Mutational analysis of a nanobody against catechol 2,3-dioxygenase

The target was catechol 2,3-dioxygenase from Halobacteria.

Target sequence: MFTDLTHVTILVDDQDEALDYYTNTLGFETHDDVAFGDGMRWVTVAPSNSDRQLALVAADTPEKSDRVGSQAADHVAVVLETDDCVGDYERLREKGVVFHGEPAEEPWGISAVFEDLFGNVFNVVEPADFDESDELSA

Starting nanobody, numbered sequentially: EVQLVESGGGLVQPGGSLRLSCTASGMGSLTNAMGWYRQAPGNQRELAATISNYGTTKYADSVKGRFTISRDKNTVYLQMNSLKPEDTAVYYCHLSLYIPFYGYFDYWGQGTQVTVSS

Co-folded model of the target and the binder:
């Protein structure tokens, strides 16, 4: 049986530009940056202490280039978990990150939607903090 | 950039021993296998031994029981015992590196001479 999902592709125009944005603006960490032949690089980022990686893959065909920023069309491409959605919103907004509105507070948590530098849509979610031993209403 | 640095060759008498080492750099945390190939004059390069980063080993029949491959992170060692004149060759460190979405890529050291002669 499948045991994990390890890598998801983000098509990019320029790996250096994307790596800079994902690390210095969004707060991801570089996981891999390996040159493996003929000018090709394997570049990945991940949240701190996470083994799940976004592969920043250079668009090397016209079809891939057309898809940069719209791999999932206008739908959410990636969901991220956070421990402070409102704090992230304030910090990222000050760095110029485009949000689709303010954080929404729901019984199950707090969520916000933003775009990366290419227009890929991300949903960031702070799960509700509840004890699973709490009594549940039927 | 992927690089391999080899050492440990030399001249020994039949029945002697040598230990080769190879250190790889530039492959990050990627899945890989390292090992040794050898090439005698006039022959094609052939496998001697390999070890994956999970510890799985494979040996050529001609060296089983005499050679032992081992690995400490990115450094691989080949202990060569009971050496024979037939083991005389240039030994090349080899790295097979798995790049997700792109497949496997091979990298080779400069080679180190092993000579078994009385």
């Amino acid at each position: 049986m499948f045991t994990d999902l390890t890598h998801v592709t983000i098509l990019v125009d320029d790996q250096d530009e994307a790596l800079d944005y994902y690390t210095n603006t969004l707060g991801f960490e570089t996981h891999d940056d390996v040159a493996f032949g003929d000018g090709m690089r394997w570049v990945t980022v991940a949240p701190s202490n996470s083994d799940r990686q976004l592969a920043l893959v250079a668009a090397d065909t016209p079809e891939k280039s057309d898809r940069v920023g719209s791999q999932a069309a206008d739908h959410v491409a990636v969901v991220l978990e956070t421990d402070d959605c409102v704090g992230d919103y304030e910090r990222l907004r000050e760095k110029g990150v485009v949000f689709h509105g303010e954080p929404a507070e729901e019984p199950w948590g707090i969520s916000a939607v933003f775009e990366d530098l290419f227009g890929n849509v991300f949903n960031v979610v702070e799960p509700a903090d509840f004890d699973e031993s709490d009594e549940l209403s039927a | 950039e992927v690089q391999l640095v080899e050492s440990g060759g030399g001249l020994v008498q039949p029945g002697g021993s040598l230990r080769l080492s190879c250190t790889a750099s530039g492959m990050g945390s990627l899945t890989n296998a390292m090992g040794w190939y050898r090439q005698a004059p006039g022959n094609q390069r052939e496998l001697a031994a390999t070890i994956s980063n999970y510890g799985t080993t494979k040996y050529a029949d001609s060296v089983k029981g005499r050679f032992t491959i081992s690995r400490d992170k990115n450094t691989v060692y080949l202990q060569m015992n009971s050496l024979k004149p037939e083991d005389t060759a240039v030994y090349y460190c080899h790295l097979s590196l798995y790049i997700p979405f792109y497949g496997y890529f091979d990298y080779w050291g400069q080679g180190t001479q092993v000579t078994v002669s009385s």

All structures and outcomes below were computed rather than measured, and real binding may differ.

Design 1. Benchmarked against the starting nanobody, the G26S+I99L+Y102F+F105L variant ranked far lower for predicted binding. In the binder's CDR3 loop, I99, Y102 and F105 had all rested on target F36, with I99 also reaching target W42 and Y102 target M40. The variant could not be placed reliably, so the cause was unclear, but keeping these side chains hydrophobic was evidently insufficient.

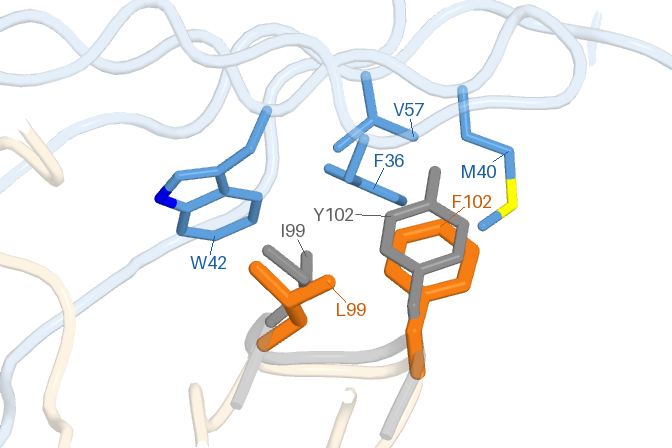
Binder mutations Y102F+I99L beside target F36, M40, W42 and V57, with old side chains gray, new ones orange and target residues blue. These views use one predicted model apiece and draw its polar contacts as dashes; some don't hold up in repeat predictions, and the text doesn't count them.

Design 2. I99V+F105Y yielded a binder predicted to be tighter than the starting nanobody. The smaller V99 kept its contacts with target F36 and W42, while Y105 extended from target F36 to G37. Binder F101 also gained contact with target H7, and binder Y107 a hydrogen bond to the G37 backbone, suggesting that the pair seated CDR3 better. This design became the incumbent.

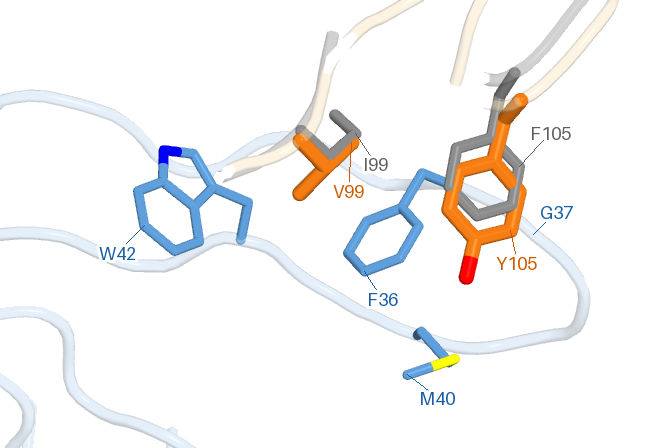
Binder mutations I99V+F105Y beside target F36, G37, M40 and W42.

Design 3. There was reason to expect that G28R+Y102E+Y105W made binding much weaker. Binder G28 had grazed target D32 and V34, and binder Y102 had lain against target F36, M40 and W42. No dependable complex emerged. Placing a charged glutamate on that nonpolar surface was a plausible cost, although the added bulk at 28 or 105 may also have mattered.

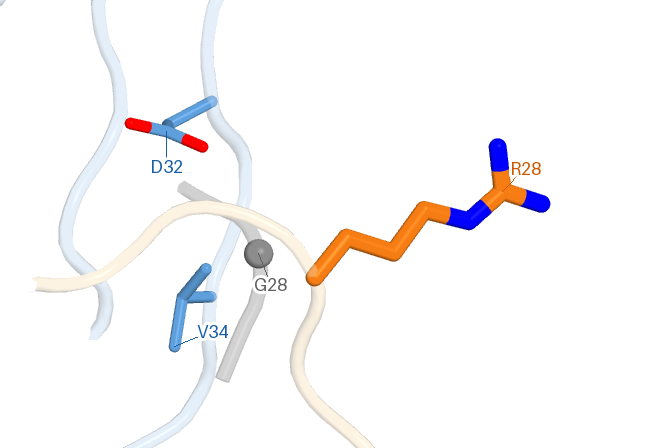
Binder mutation G28R, overlaid on the earlier design's pose, beside target D32 and V34.

Design 4. S29H+N53S+F101Y likely favored complex formation in the model. In CDR1, H29 retained the serine's hydrogen bonds to target D32, added one to the backbone of target H31, and lay against both residues, as a polar ring can. Binder position 53 had no stable contact before or after, and Y101 lost the phenylalanine's contacts with target H7, W42 and A55. The contacts pointed to H29 without isolating its effect. All three mutations were carried forward.

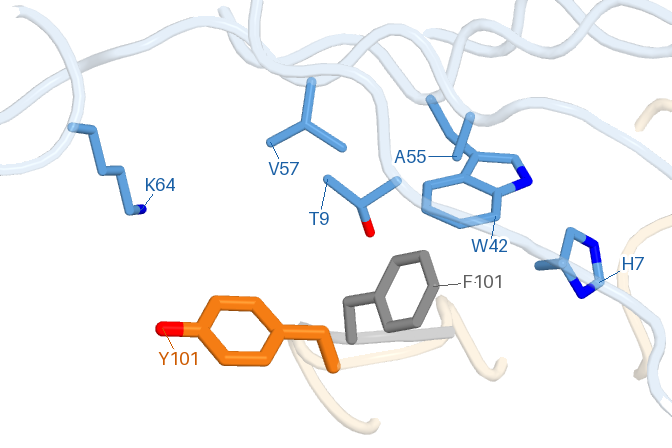
Binder mutation F101Y with target H7, T9, W42, A55, V57 and K64.

Design 5. Compared with the incumbent, L30I+L97R ranked far lower for predicted binding. Binder L30 had nestled against target V34 and W42, while binder L97 had only brushed target F36. The variant's placement was uncertain. Isoleucine branches closer to the backbone and may have fitted poorly, or arginine may have brought charge too near the hydrophobic patch.

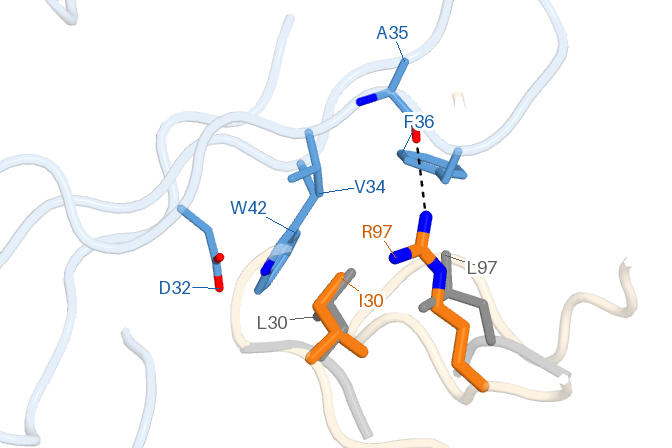
Binder mutations L30I+L97R with target D32, V34, A35, F36 and W42.

Design 6. G26V+H29Y+L30V gave a binder modelled as much looser than the incumbent. No reliable arrangement was found, leaving only the old contacts to interpret. Tyrosine may have failed to reproduce the histidine's hydrogen bonds to target H31 and D32, and valine at 30 may have been too short to span target V34 and W42. Replacing binder G26 could also have restricted the loop.

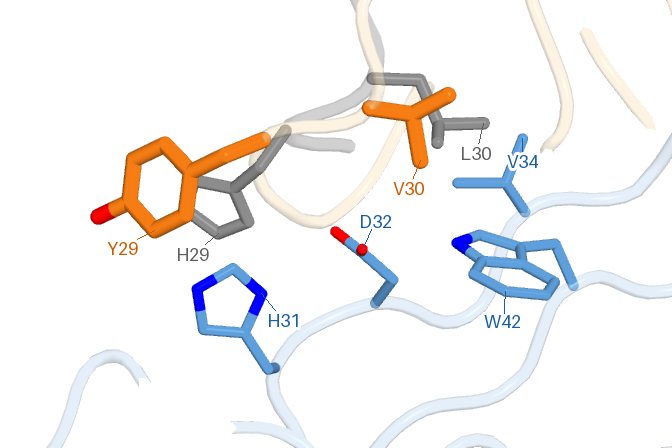
Binder mutations H29Y+L30V beside target H31, D32, V34 and W42.

Design 7. A33I+S52T+Y54R+Y101M was expected to strengthen binding. Where Y101 had found no steady partner, M101 settled against target H7, W42 and A55, plausibly because a flexible, nonpolar chain could adapt to that surface. Binder positions 33, 52 and 54 had no persistent target contacts in either design, though indirect effects could not be excluded. All four mutations passed into the new incumbent.

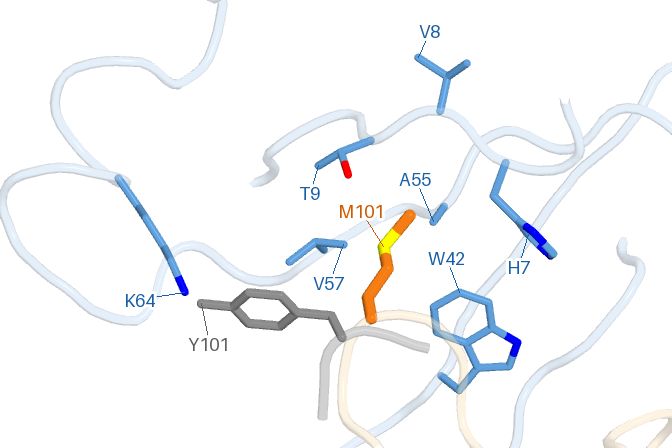
Binder mutation Y101M with target H7, V8, T9, W42, A55, V57 and K64.

Design 8. K58N+Y104L likely left complex formation about unchanged, according to the prediction. Neither binder position engaged the target steadily before or after mutation, which may explain why losing a charge and an aromatic ring mattered so little. The mutations were not retained.

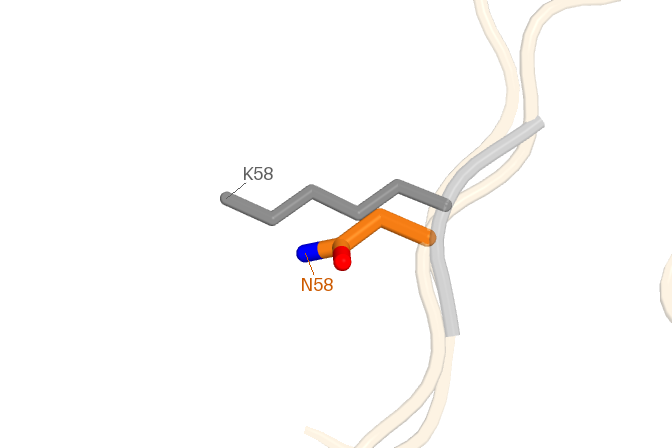
Binder mutation K58N, with no target residue near enough to draw.

Design 9. Set against the incumbent, G26L+M101R+Y105W ranked far lower for computed binding. Some contacts grew: L26 met target V34, W105 additionally reached target D38 and M40, and binder M27 formed a backbone hydrogen bond with target D33. However, the charged R101 lost the methionine's site, and binder H29 lost much of its hold on target H31 and D32. The new contacts apparently could not compensate.

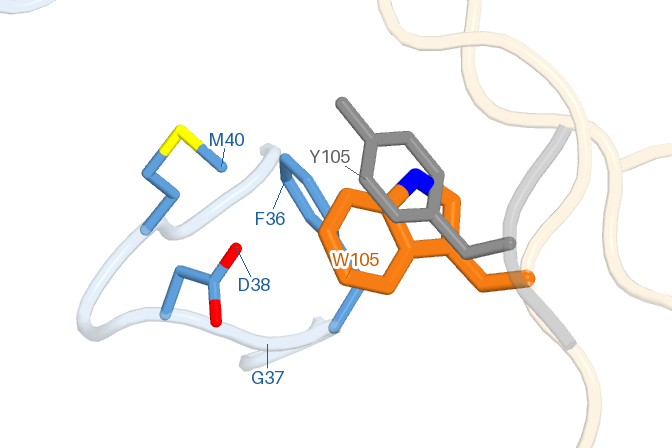
Binder mutation Y105W beside target F36, G37, D38 and M40.

Design 10. L30I+Y102S+Y107N produced a binder predicted to be much looser than the incumbent. Its position on the target was unresolved. Serine at 102 was probably too small to cover target F36, M40 and W42, and asparagine at 107 may not have reached the backbone of target G37. L30I accompanied a large loss, as in design 5, but again alongside other changes.

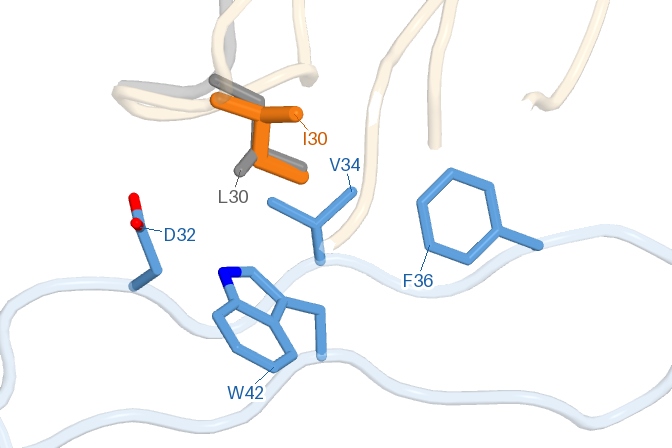
Binder mutation L30I with target D32, V34, F36 and W42.

Design 11. There were grounds to expect that H29S+M101Y+Y102P weakened binding greatly. S29 kept hydrogen bonds to target D32 but lost target H31, Y101 merely skimmed target K64, and P102 made no lasting contact. Binder V99 and P100 also came away from target W42 and H7, respectively. Despite new contacts with target F36 and D38, the pattern suggested that CDR3 had shifted out of its seat.

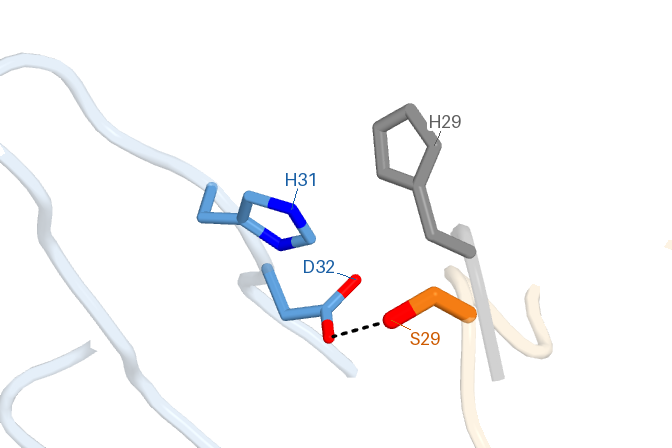
Binder mutation H29S beside target H31 and D32.

Design 12. V99I+M101F+Y105F likely disfavored complex formation, by a large predicted margin. These reversions to the starting residues preserved packing against target F36 and W42, but F101 did not reach target A55 and F105 did not reach target G37. Binder Y107 lost its hydrogen bond to G37, and binder H29 its packing against target D32. The direction agreed with design 2, although these modest changes only partly explained the size of the drop.

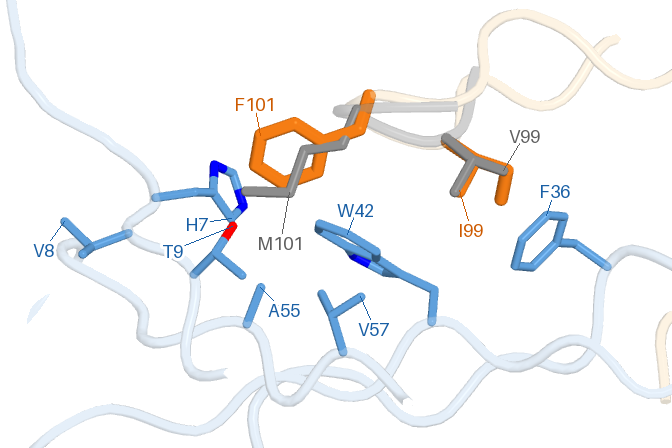
Binder mutations M101F+V99I with target H7, V8, T9, F36, W42, A55 and V57.

Design 13. Benchmarked against the incumbent, G28N+M101T+Y102K ranked far lower for predicted binding. Binder M101 and Y102 had together covered much of the nonpolar surface around target W42. A short, polar threonine and a charged lysine were probably poor substitutes, but without a trustworthy structure this remained an inference, and G28N may have contributed.

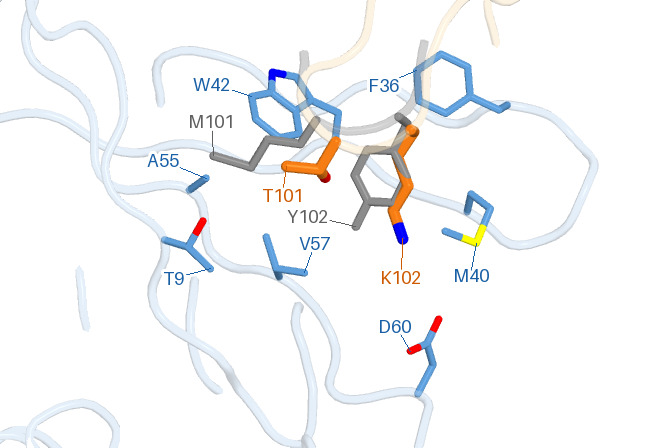
Binder mutations Y102K+M101T with target T9, F36, M40, W42, A55, V57 and D60.

Design 14. H29S+V99P resulted in a binder computed to be much looser than the incumbent. S29 again held target D32 without H31, and P99 kept target F36 but lost W42. Binder P100 parted from target H7, and binder Y105 and Y107 from target G37. Proline's constrained backbone may have reshaped CDR3, and added contacts with target F36 and D38 did not appear to offset the losses.

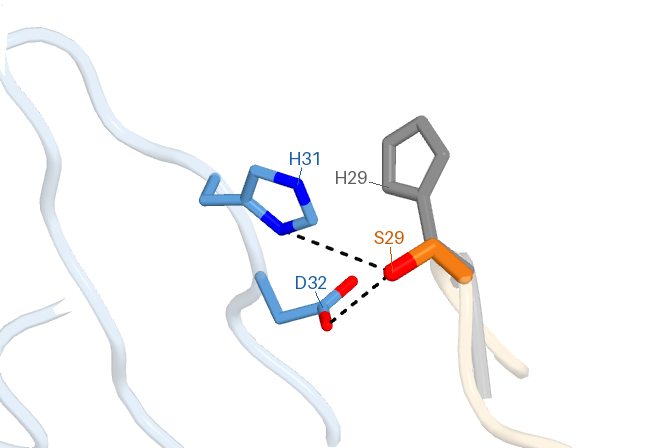
Binder mutation H29S with target H31 and D32.

Design 15. H29S+T31N+M101L was expected to make binding weaker. S29 hydrogen-bonded to target H31 and D32 but lacked the histidine's packing, while binder position 31 remained without a steady partner. L101 retained target W42 and lost H7 and A55, suggesting that branched leucine could not match methionine's reach. Partial preservation of both sites may explain why the decline was milder than in design 14.

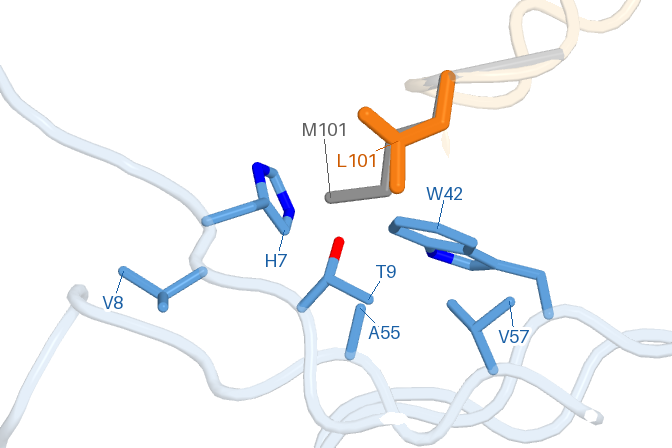
Binder mutation M101L with target H7, V8, T9, W42, A55 and V57.

Design 16. L30P+L97V+M101L+Y107V was predicted to disfavor complex formation strongly. P30 lost target V34 and W42, and the neighboring binder H29 lost much of its grip on target H31 and D32. L101 reached only W42, and V107 lacked the hydrogen bond to target G37. Gains elsewhere, including V97 against target F36 and a backbone hydrogen bond between binder V2 and target A35, were apparently insufficient.

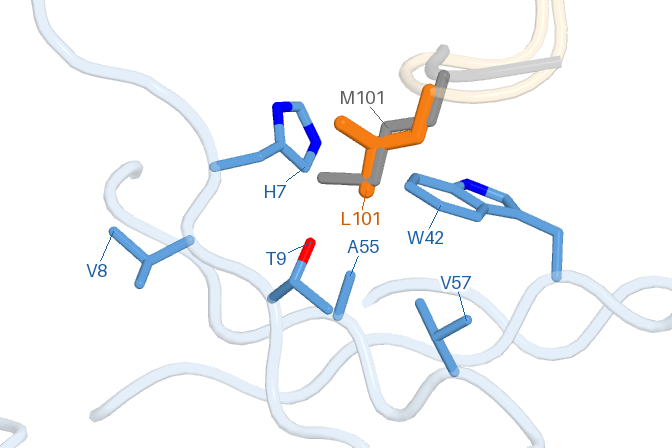
Binder mutation M101L beside target H7, V8, T9, W42, A55 and V57.

Design 7 was the best overall, differing from the start by S29H+A33I+S52T+N53S+Y54R+I99V+F101M+F105Y. It ranked far above the starting nanobody for predicted binding, and its interface was modelled with moderate confidence.

Final sequence: EVQLVESGGGLVQPGGSLRLSCTASGMGHLTNIMGWYRQAPGNQRELAATITSRGTTKYADSVKGRFTISRDKNTVYLQMNSLKPEDTAVYYCHLSLYVPMYGYYDYWGQGTQVTVSS

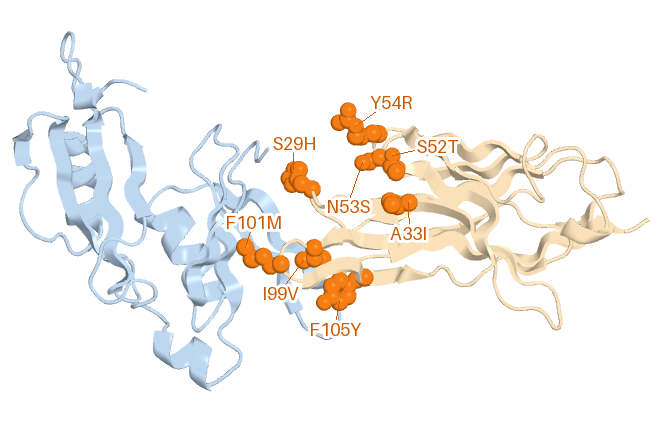
The whole final complex, with the target pale blue, the binder pale orange and side chains that differ from the start as orange spheres.

Because mutations were always combined, the preferences at single positions were inferred. The predictions favored a binder that covered the hydrophobic surface around target F36 and W42: leucine at 30 against target V34 and W42, a compact valine at 99, proline at 100, a flexible methionine at 101 reaching target H7 and A55, and a tyrosine ring at 102 extending to target M40. Around that core they favored side chains able both to pack and to hydrogen-bond, with histidine at 29 engaging target H31 and D32, and tyrosines at 105 and 107 meeting target G37. They disfavored designs that replaced binder L30 or Y102, put charge at 97, 101 or 102, introduced new prolines into the contacting loops, or gained peripheral contacts at the expense of binder H29 and M101.